# Reading a nanobody interface against PilZ

The target is the pilus assembly protein PilZ from Pontibacillus marinus, possibly a single domain of it.

Target sequence: MFSNRTEGFRYQFGNPLPCHFQIKKVDGELIDSSEGPASIQDISPSGMRFNSELFIPETEQKDIQLSIRFTLNEYEYKFFGSIVWKKEYEHTCDYGIQLDIGQEEEEELIEQLKVYSKRLLKENNK

The site combines strands around the target's Gly47, Val84 and Gln98, neighboring loops including the N-terminus, and a helix bearing Gln103, Glu105 and Glu106. The binder is a 114-residue nanobody, and both chains are numbered sequentially rather than by an antibody scheme.

Starting binder: QVQLVESGGGLVQVGGSLRLSCVVSGSVTRLNRIGWYRQAPGKRREMVADIIRSDTISYAGSVKGRFTISRDNAKKTSYLQMNNVKPEDTGVYYCRLLYYDEYWGQGTQVTVSS

Every structure and change in binding described here comes from computation, not experiment. Each variant is made from the running best, initially the starting binder, and compared with it.

## D50E and I52H

Problem: The binder's CDR2 residue Asp50 only grazes the target's Gln103, and its neighbor Ile52 grazes the target's Ile101 and Gly102. What follows from a longer acid and an imidazole ring?

Solution: The result is a large predicted loss, and the starting binder stays. No reliable pose emerges. The new side chains may crowd the interface, but their effects cannot be separated.

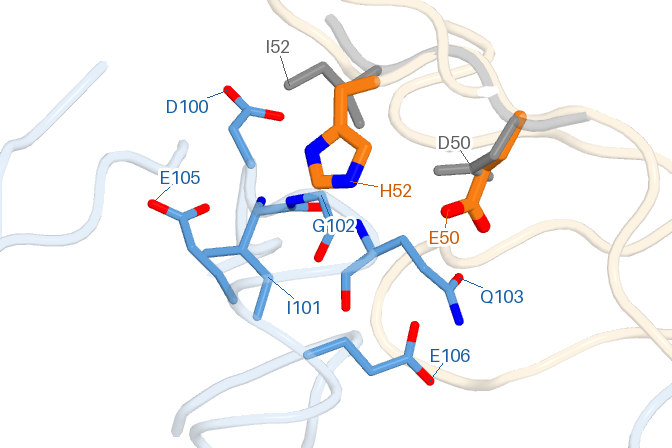
D50E and I52H overlaid on the earlier pose near target Ile101, Gly102 and Gln103, with old side chains gray, new ones orange and target residues blue. Each close-up shows one of several predicted models, with close polar atoms joined by dashes; some don't hold up in repeat predictions, and the text doesn't count them.

## Y99T and D101E

Problem: In the binder's CDR3, Tyr99 makes a backbone hydrogen bond to the target's Gln98, while Asp101 forms salt bridges with the target's Arg5 and Arg10. How do threonine and glutamate compare?

Solution: This variant is a far poorer predicted binder and is dropped. Its placement is uncertain. Keeping the negative charge is not enough here, though either substitution could be responsible.

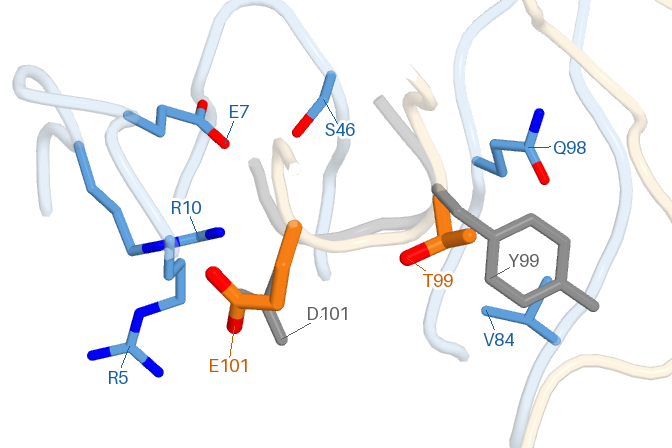
Y99T and D101E near target Arg5, Arg10 and Gln98.

## R33E

Problem: The binder's Arg33, in CDR1, reaches four target residues: it hydrogen-bonds to Gln103 and the Ile101 backbone, lies against Gly102 and pairs with Glu106. What does reversing its charge do?

Solution: Predicted binding is sharply reduced, so Arg33 stays. The variant has no dependable pose. Glutamate probably repels the target's Glu106, and it cannot donate arginine's hydrogen bonds.

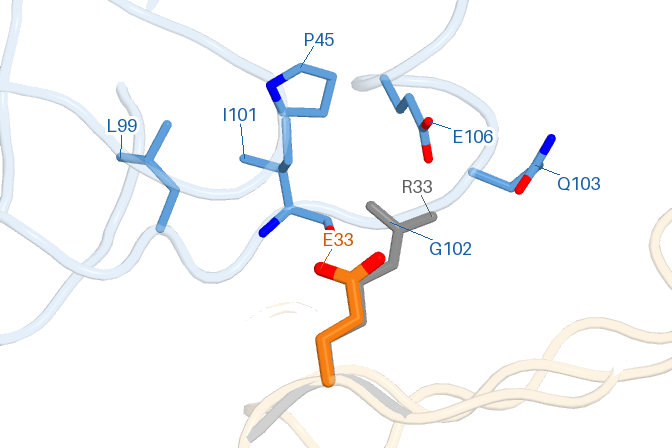
R33E overlaid on the earlier pose beside target Ile101, Gln103 and Glu106.

## N32S and I52T

Problem: The binder's Asn32, in CDR1, rests against the target's Gln98, and the binder's Ile52 skims the target's Ile101 and Gly102. How do two small hydroxyl side chains fare?

Solution: The pair gives a predicted gain and becomes the running best. Ser32 keeps the same contact, and Thr52 remains marginal. Nearby, the binder's Arg53 gains a hydrogen bond to the target's Gln98, and the binder's Ser54 bonds to the target's Asp100, although a few other contacts lapse. Smaller residues may let CDR2 settle closer, but neither earns the credit alone.

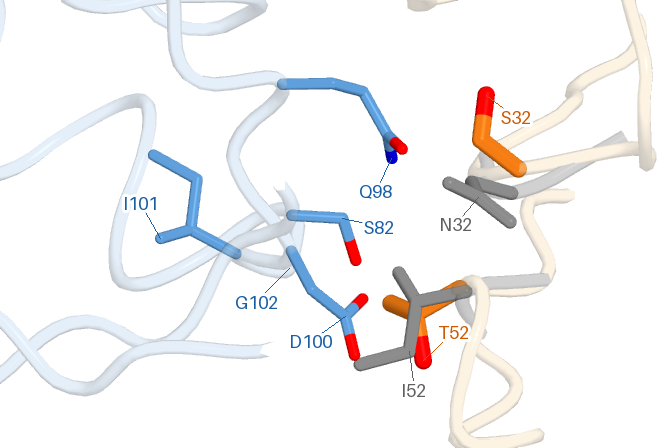
N32S and I52T near target Gln98, Asp100 and Ile101.

## Y100V and D101Y

Problem: The binder's Tyr100, in CDR3, nestles among the target's Gly47, Met48, Val84, Trp85, Gly96 and Ile97, with backbone hydrogen bonds around the target's Ser46. The binder's Asp101 pairs with the target's Arg10. What happens with valine at 100 and tyrosine at 101?

Solution: The combination is computed to be strongly unfavorable and is set aside. No trustworthy pose results. Valine may underfill the largely nonpolar pocket, but the simultaneous loss of an acid clouds the cause.

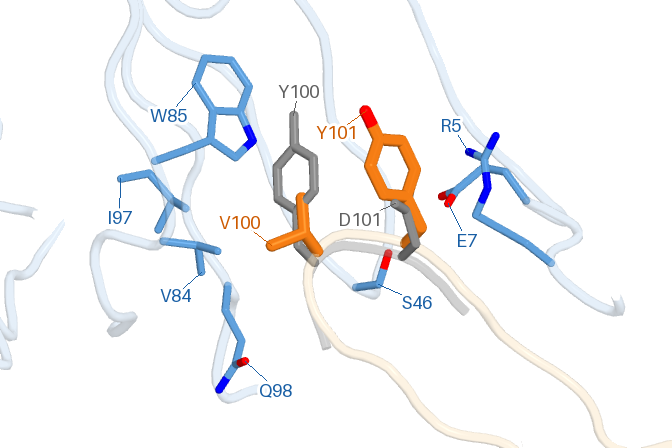
Y100V and D101Y near target Arg5, Val84, Trp85 and Ile97.

## S54N and Y100R

Problem: The binder's Ser54, in CDR2, hydrogen-bonds to the target's Asp100, and the binder's Tyr100 occupies the pocket by the target's Trp85. How do asparagine and arginine serve?

Solution: Together they are expected to hurt greatly, and neither is kept. The complex cannot be modelled with confidence. Burying a charge in that pocket is plausibly costly, though Asn54 may contribute.

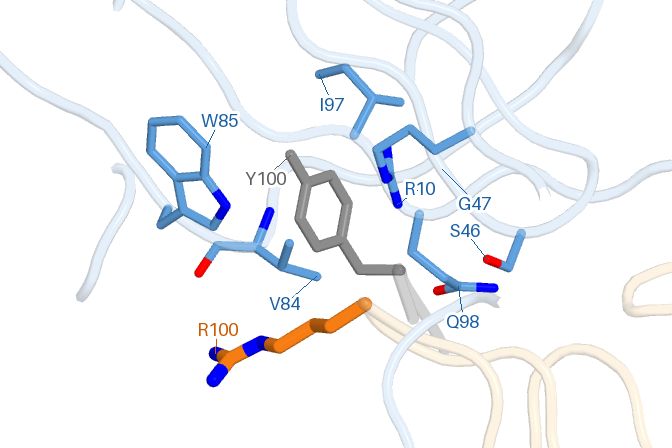
Y100R overlaid on the earlier pose among target Val84, Trp85 and Ile97.

## D101Y and E102R

Problem: The binder's Asp101 pairs with the target's Arg10, while the next CDR3 residue, Glu102, brushes the target's Arg5 to Gly8 and Ser46. What comes of tyrosine and arginine?

Solution: A large predicted loss leaves the running best in place. Again there is no reliable pose. Removing both acids and adding a positive charge may suit this arginine-bearing loop poorly.

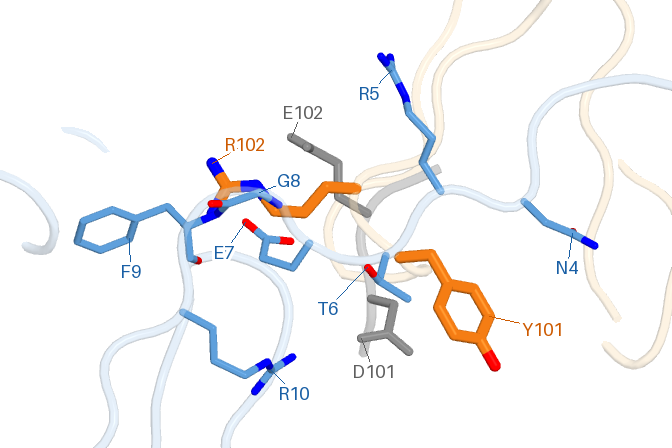
D101Y and E102R overlaid on the earlier pose near target Arg5, Glu7 and Arg10.

## R30K and E102T

Problem: The binder's Arg30, in CDR1, forms a salt bridge with the target's Asp63, and the binder's Glu102 makes only glancing contacts. What do lysine and threonine change?

Solution: Predicted binding is improved, and both substitutions carry forward. Lys30 keeps the salt bridge and adds a hydrogen bond to the target's Ile83 backbone. Thr102 bonds to the target's Ser46 and pairs backbones with the target's Glu7. A short hydroxyl side chain may fit better here, although the gain belongs to the pair.

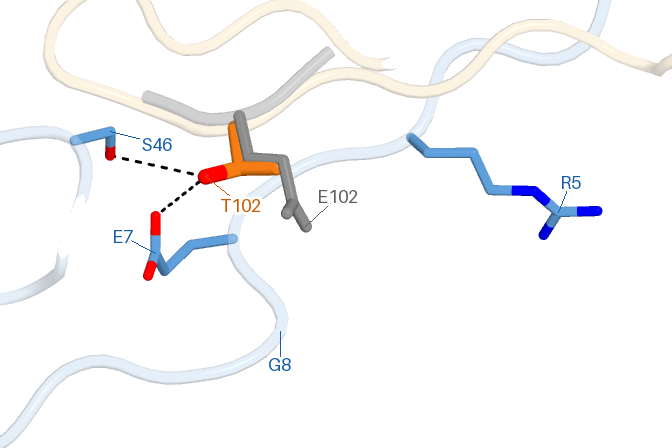
E102T beside target Arg5, Glu7 and Ser46.

## T56R

Problem: The binder's Thr56, in CDR2, has no lasting contact with the target. What does a long, positively charged side chain do here?

Solution: This variant is a better predicted binder and becomes the running best. Arg56 forms a salt bridge with the target's Glu105 and a hydrogen bond to the target's Asp100 backbone. Its length and charge probably let it reach an acidic patch that threonine cannot.

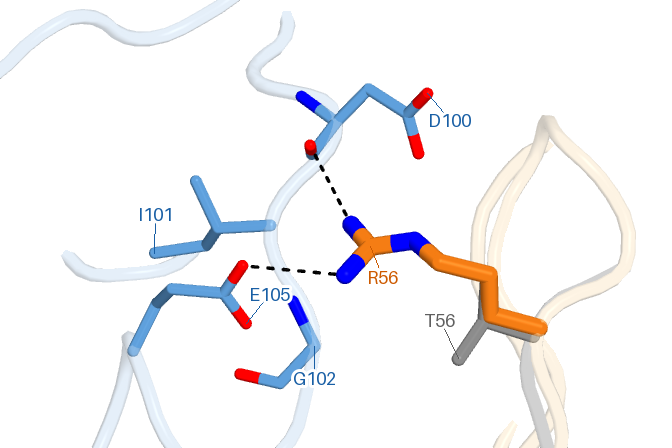
T56R near target Asp100 and Glu105.

## R53M

Problem: The binder's Arg53, in CDR2, pairs with the target's Asp63, hydrogen-bonds to the target's Ser82 and Gln98, and makes a backbone bond to the target's Asp100. How does uncharged methionine compare?

Solution: Predicted binding is essentially unchanged, so Arg53 stays. Met53 keeps the backbone bond and lies against the target's Gln98 and Asp100. That packing may offset the lost polar contacts, and the binder's Lys30 still supplies a partner for the target's Asp63.

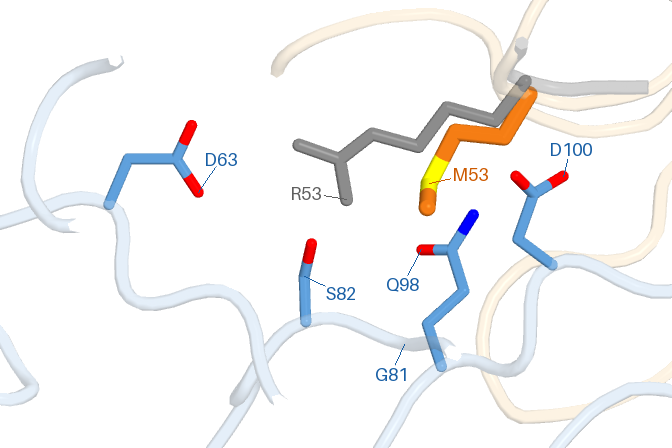
R53M near target Asp63, Ser82, Gln98 and Asp100.

## R53M and D101H

Problem: The binder's Arg53 pairs with the target's Asp63, and the binder's Asp101 with the target's Arg5 and Arg10. What if methionine and histidine replace them together?

Solution: The outcome is computed to be about neutral, and the running best stands. Met53 stays against the target's Asp100, while His101 rests on the target's Arg5 and hydrogen-bonds to the target's Glu7. Since R53M alone is also neutral, the salt bridges at 101 appear replaceable, perhaps by these new contacts.

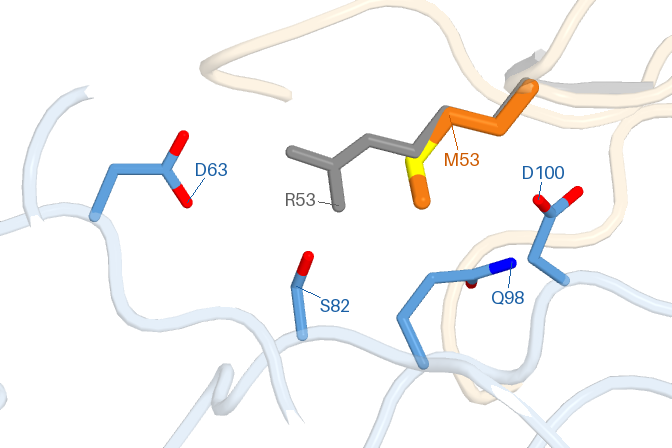
R53M near target Asp63, Gln98 and Asp100.

## T52H and Y100L

Problem: The binder's Thr52 skims the target's Asp100 to Gly102, and the binder's Tyr100 sits against the target's Val84, Trp85 and Ile97. How do histidine and leucine fare?

Solution: Predicted binding falls steeply, and the variant is discarded. Its pose is unresolved. Leucine is nonpolar but may lack the shape the pocket needs. His52 also appears in an earlier large predicted loss, so it remains a suspect too.

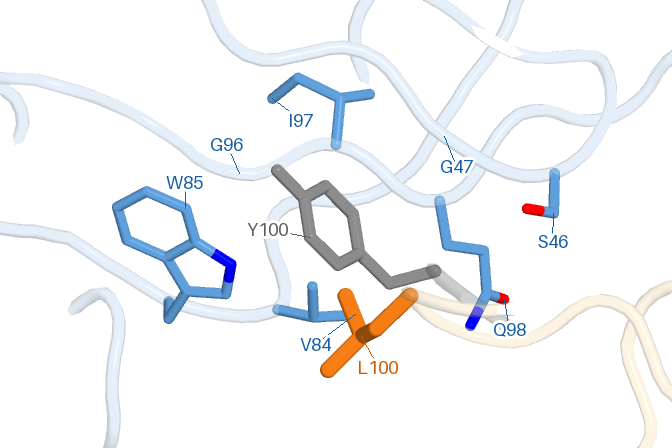
Y100L overlaid on the earlier pose among target Gly47, Val84, Trp85 and Ile97.

## R56Y and D101Y

Problem: The binder's Arg56 pairs with the target's Glu105, and the binder's Asp101 with the target's Arg5 and Arg10. What does tyrosine do at both positions?

Solution: The variant is a poorer predicted binder and is not kept. Tyr56 finds no stable contact, while Tyr101 lies against the target's Arg5 and Glu7 without salt bridges. Giving up Arg56 probably explains at least part of the loss. A pose survives, so Tyr101 need not disrupt the whole interface.

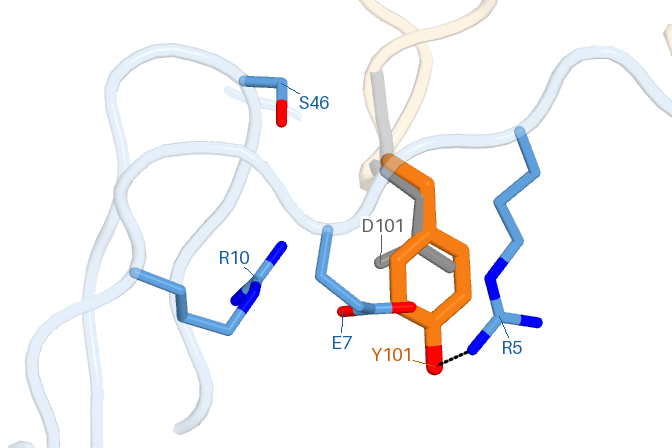
D101Y near target Arg5, Glu7 and Arg10.

## T29S

Problem: The binder's Thr29, in CDR1, makes no persistent target contact. What does removing its methyl group do?

Solution: Little change in binding is predicted, and Thr29 stays. Ser29 is likewise out of contact, which probably explains the indifference.

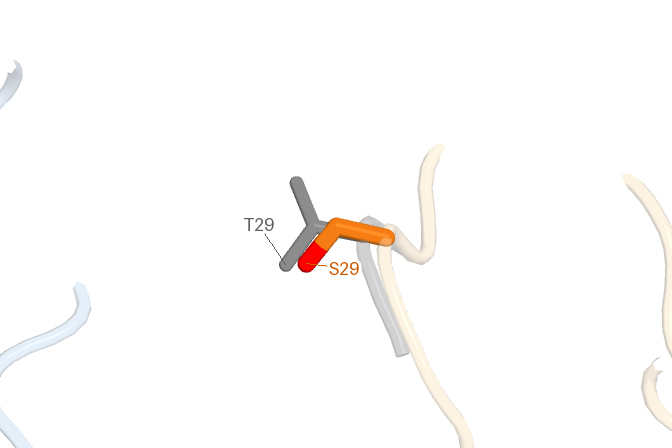
T29S, with no target residue close enough to be drawn.

## L98T

Problem: The binder's Leu98, in CDR3, presses against the target's Pro45 and Ser46. How does smaller, more polar threonine compare?

Solution: This substitution brings a large predicted loss, so Leu98 stays. Thr98 gains a backbone bond to the target's Gln98 but loses the target's Pro45, and the binder's Tyr99, Tyr100 and Thr102 all lose hydrogen bonds. Leucine's nonpolar bulk likely helps seat the whole loop.

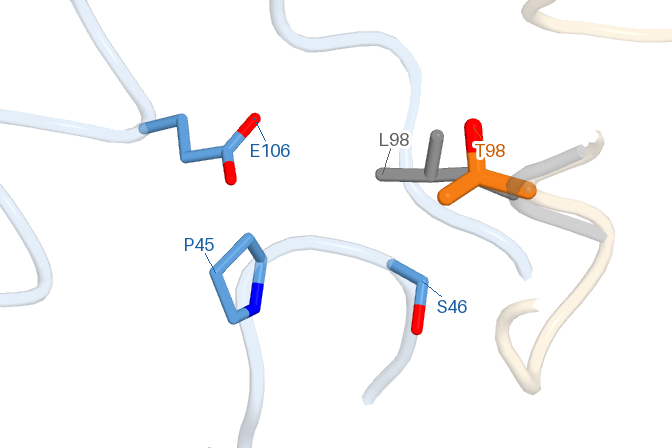
L98T beside target Pro45 and Ser46.

## R96K and Y99F

Problem: In CDR3, the binder's Arg96 pairs with the target's Glu106. The binder's Tyr99 lies against the target's Val84 and Gln98, with a backbone bond to the latter. What follows from lysine and phenylalanine?

Solution: The pair is expected to hurt substantially and is dropped. Lys96 scarcely reaches the target's Glu106, and Phe99 keeps only its packing against the target's Gln98. Arginine's reach, tyrosine's hydroxyl or both may matter.

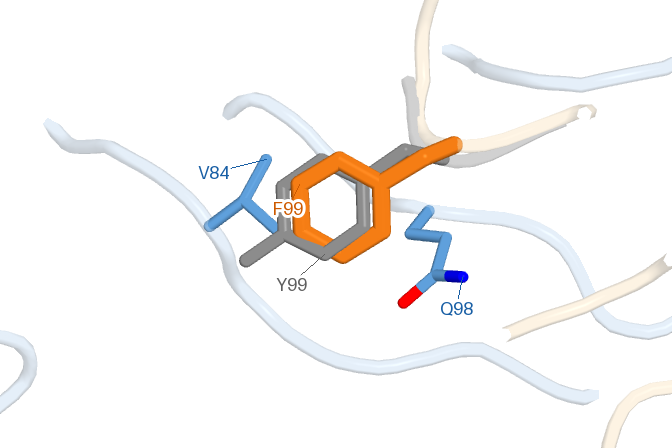
Y99F beside target Val84 and Gln98.

## Y100F and D101S

Problem: The binder's Tyr100 fills the pocket by the target's Trp85, and the binder's Asp101 pairs with the target's Arg5 and Arg10. How do phenylalanine and serine fare?

Solution: Predicted binding is greatly reduced, and the running best remains. Phe100 still meets the target's Gly47, Gly96 and Ile97 but loses the target's Met48, Val84 and Trp85. Ser101 makes only a backbone bond to the target's Ser46. The ring may sit differently without its hydroxyl, but the lost salt bridges could also contribute.

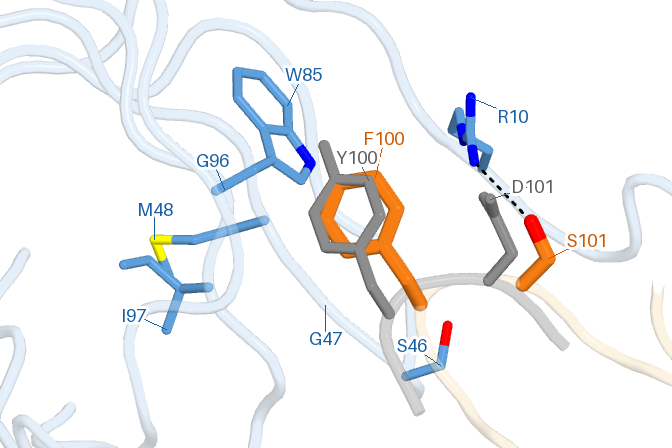
Y100F and D101S near target Arg10, Ser46, Trp85 and Ile97.

## The resulting design

The overall best carries R30K, N32S, I52T, T56R and E102T. It is a far better predicted binder than the start, with moderate confidence in the modelled interface.

Final binder: QVQLVESGGGLVQVGGSLRLSCVVSGSVTKLSRIGWYRQAPGKRREMVADITRSDRISYAGSVKGRFTISRDNAKKTSYLQMNNVKPEDTGVYYCRLLYYDTYWGQGTQVTVSS

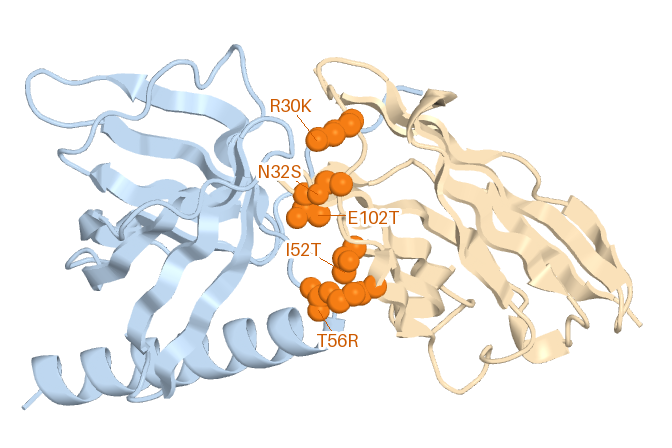
The whole final complex, with the target pale blue, the binder pale orange and side chains that differ from the start as orange spheres.

## What this target wants

The predictions favor positive charge facing the target's acids: the binder's Arg33 and Arg96 at Glu106, Arg56 at Glu105 and Lys30 at Asp63. Single substitutions support Arg33 and Arg56 most directly.

In the binder's CDR3, they favor nonpolar Leu98 against the target's Pro45, followed by Tyr99 and pocket-filling Tyr100. Every variant replacing either tyrosine shows a large predicted loss, although each includes a second substitution.

Small hydroxyl residues are favored at binder positions 32, 52 and 102, on evidence from paired changes. Position 29 tolerates serine, 53 methionine, and 101 histidine alongside Met53.

The predictions argue against an acid at binder position 33 or threonine at 98 and, less directly, against histidine at 52, lysine at 96 or arginine at 100 or 102.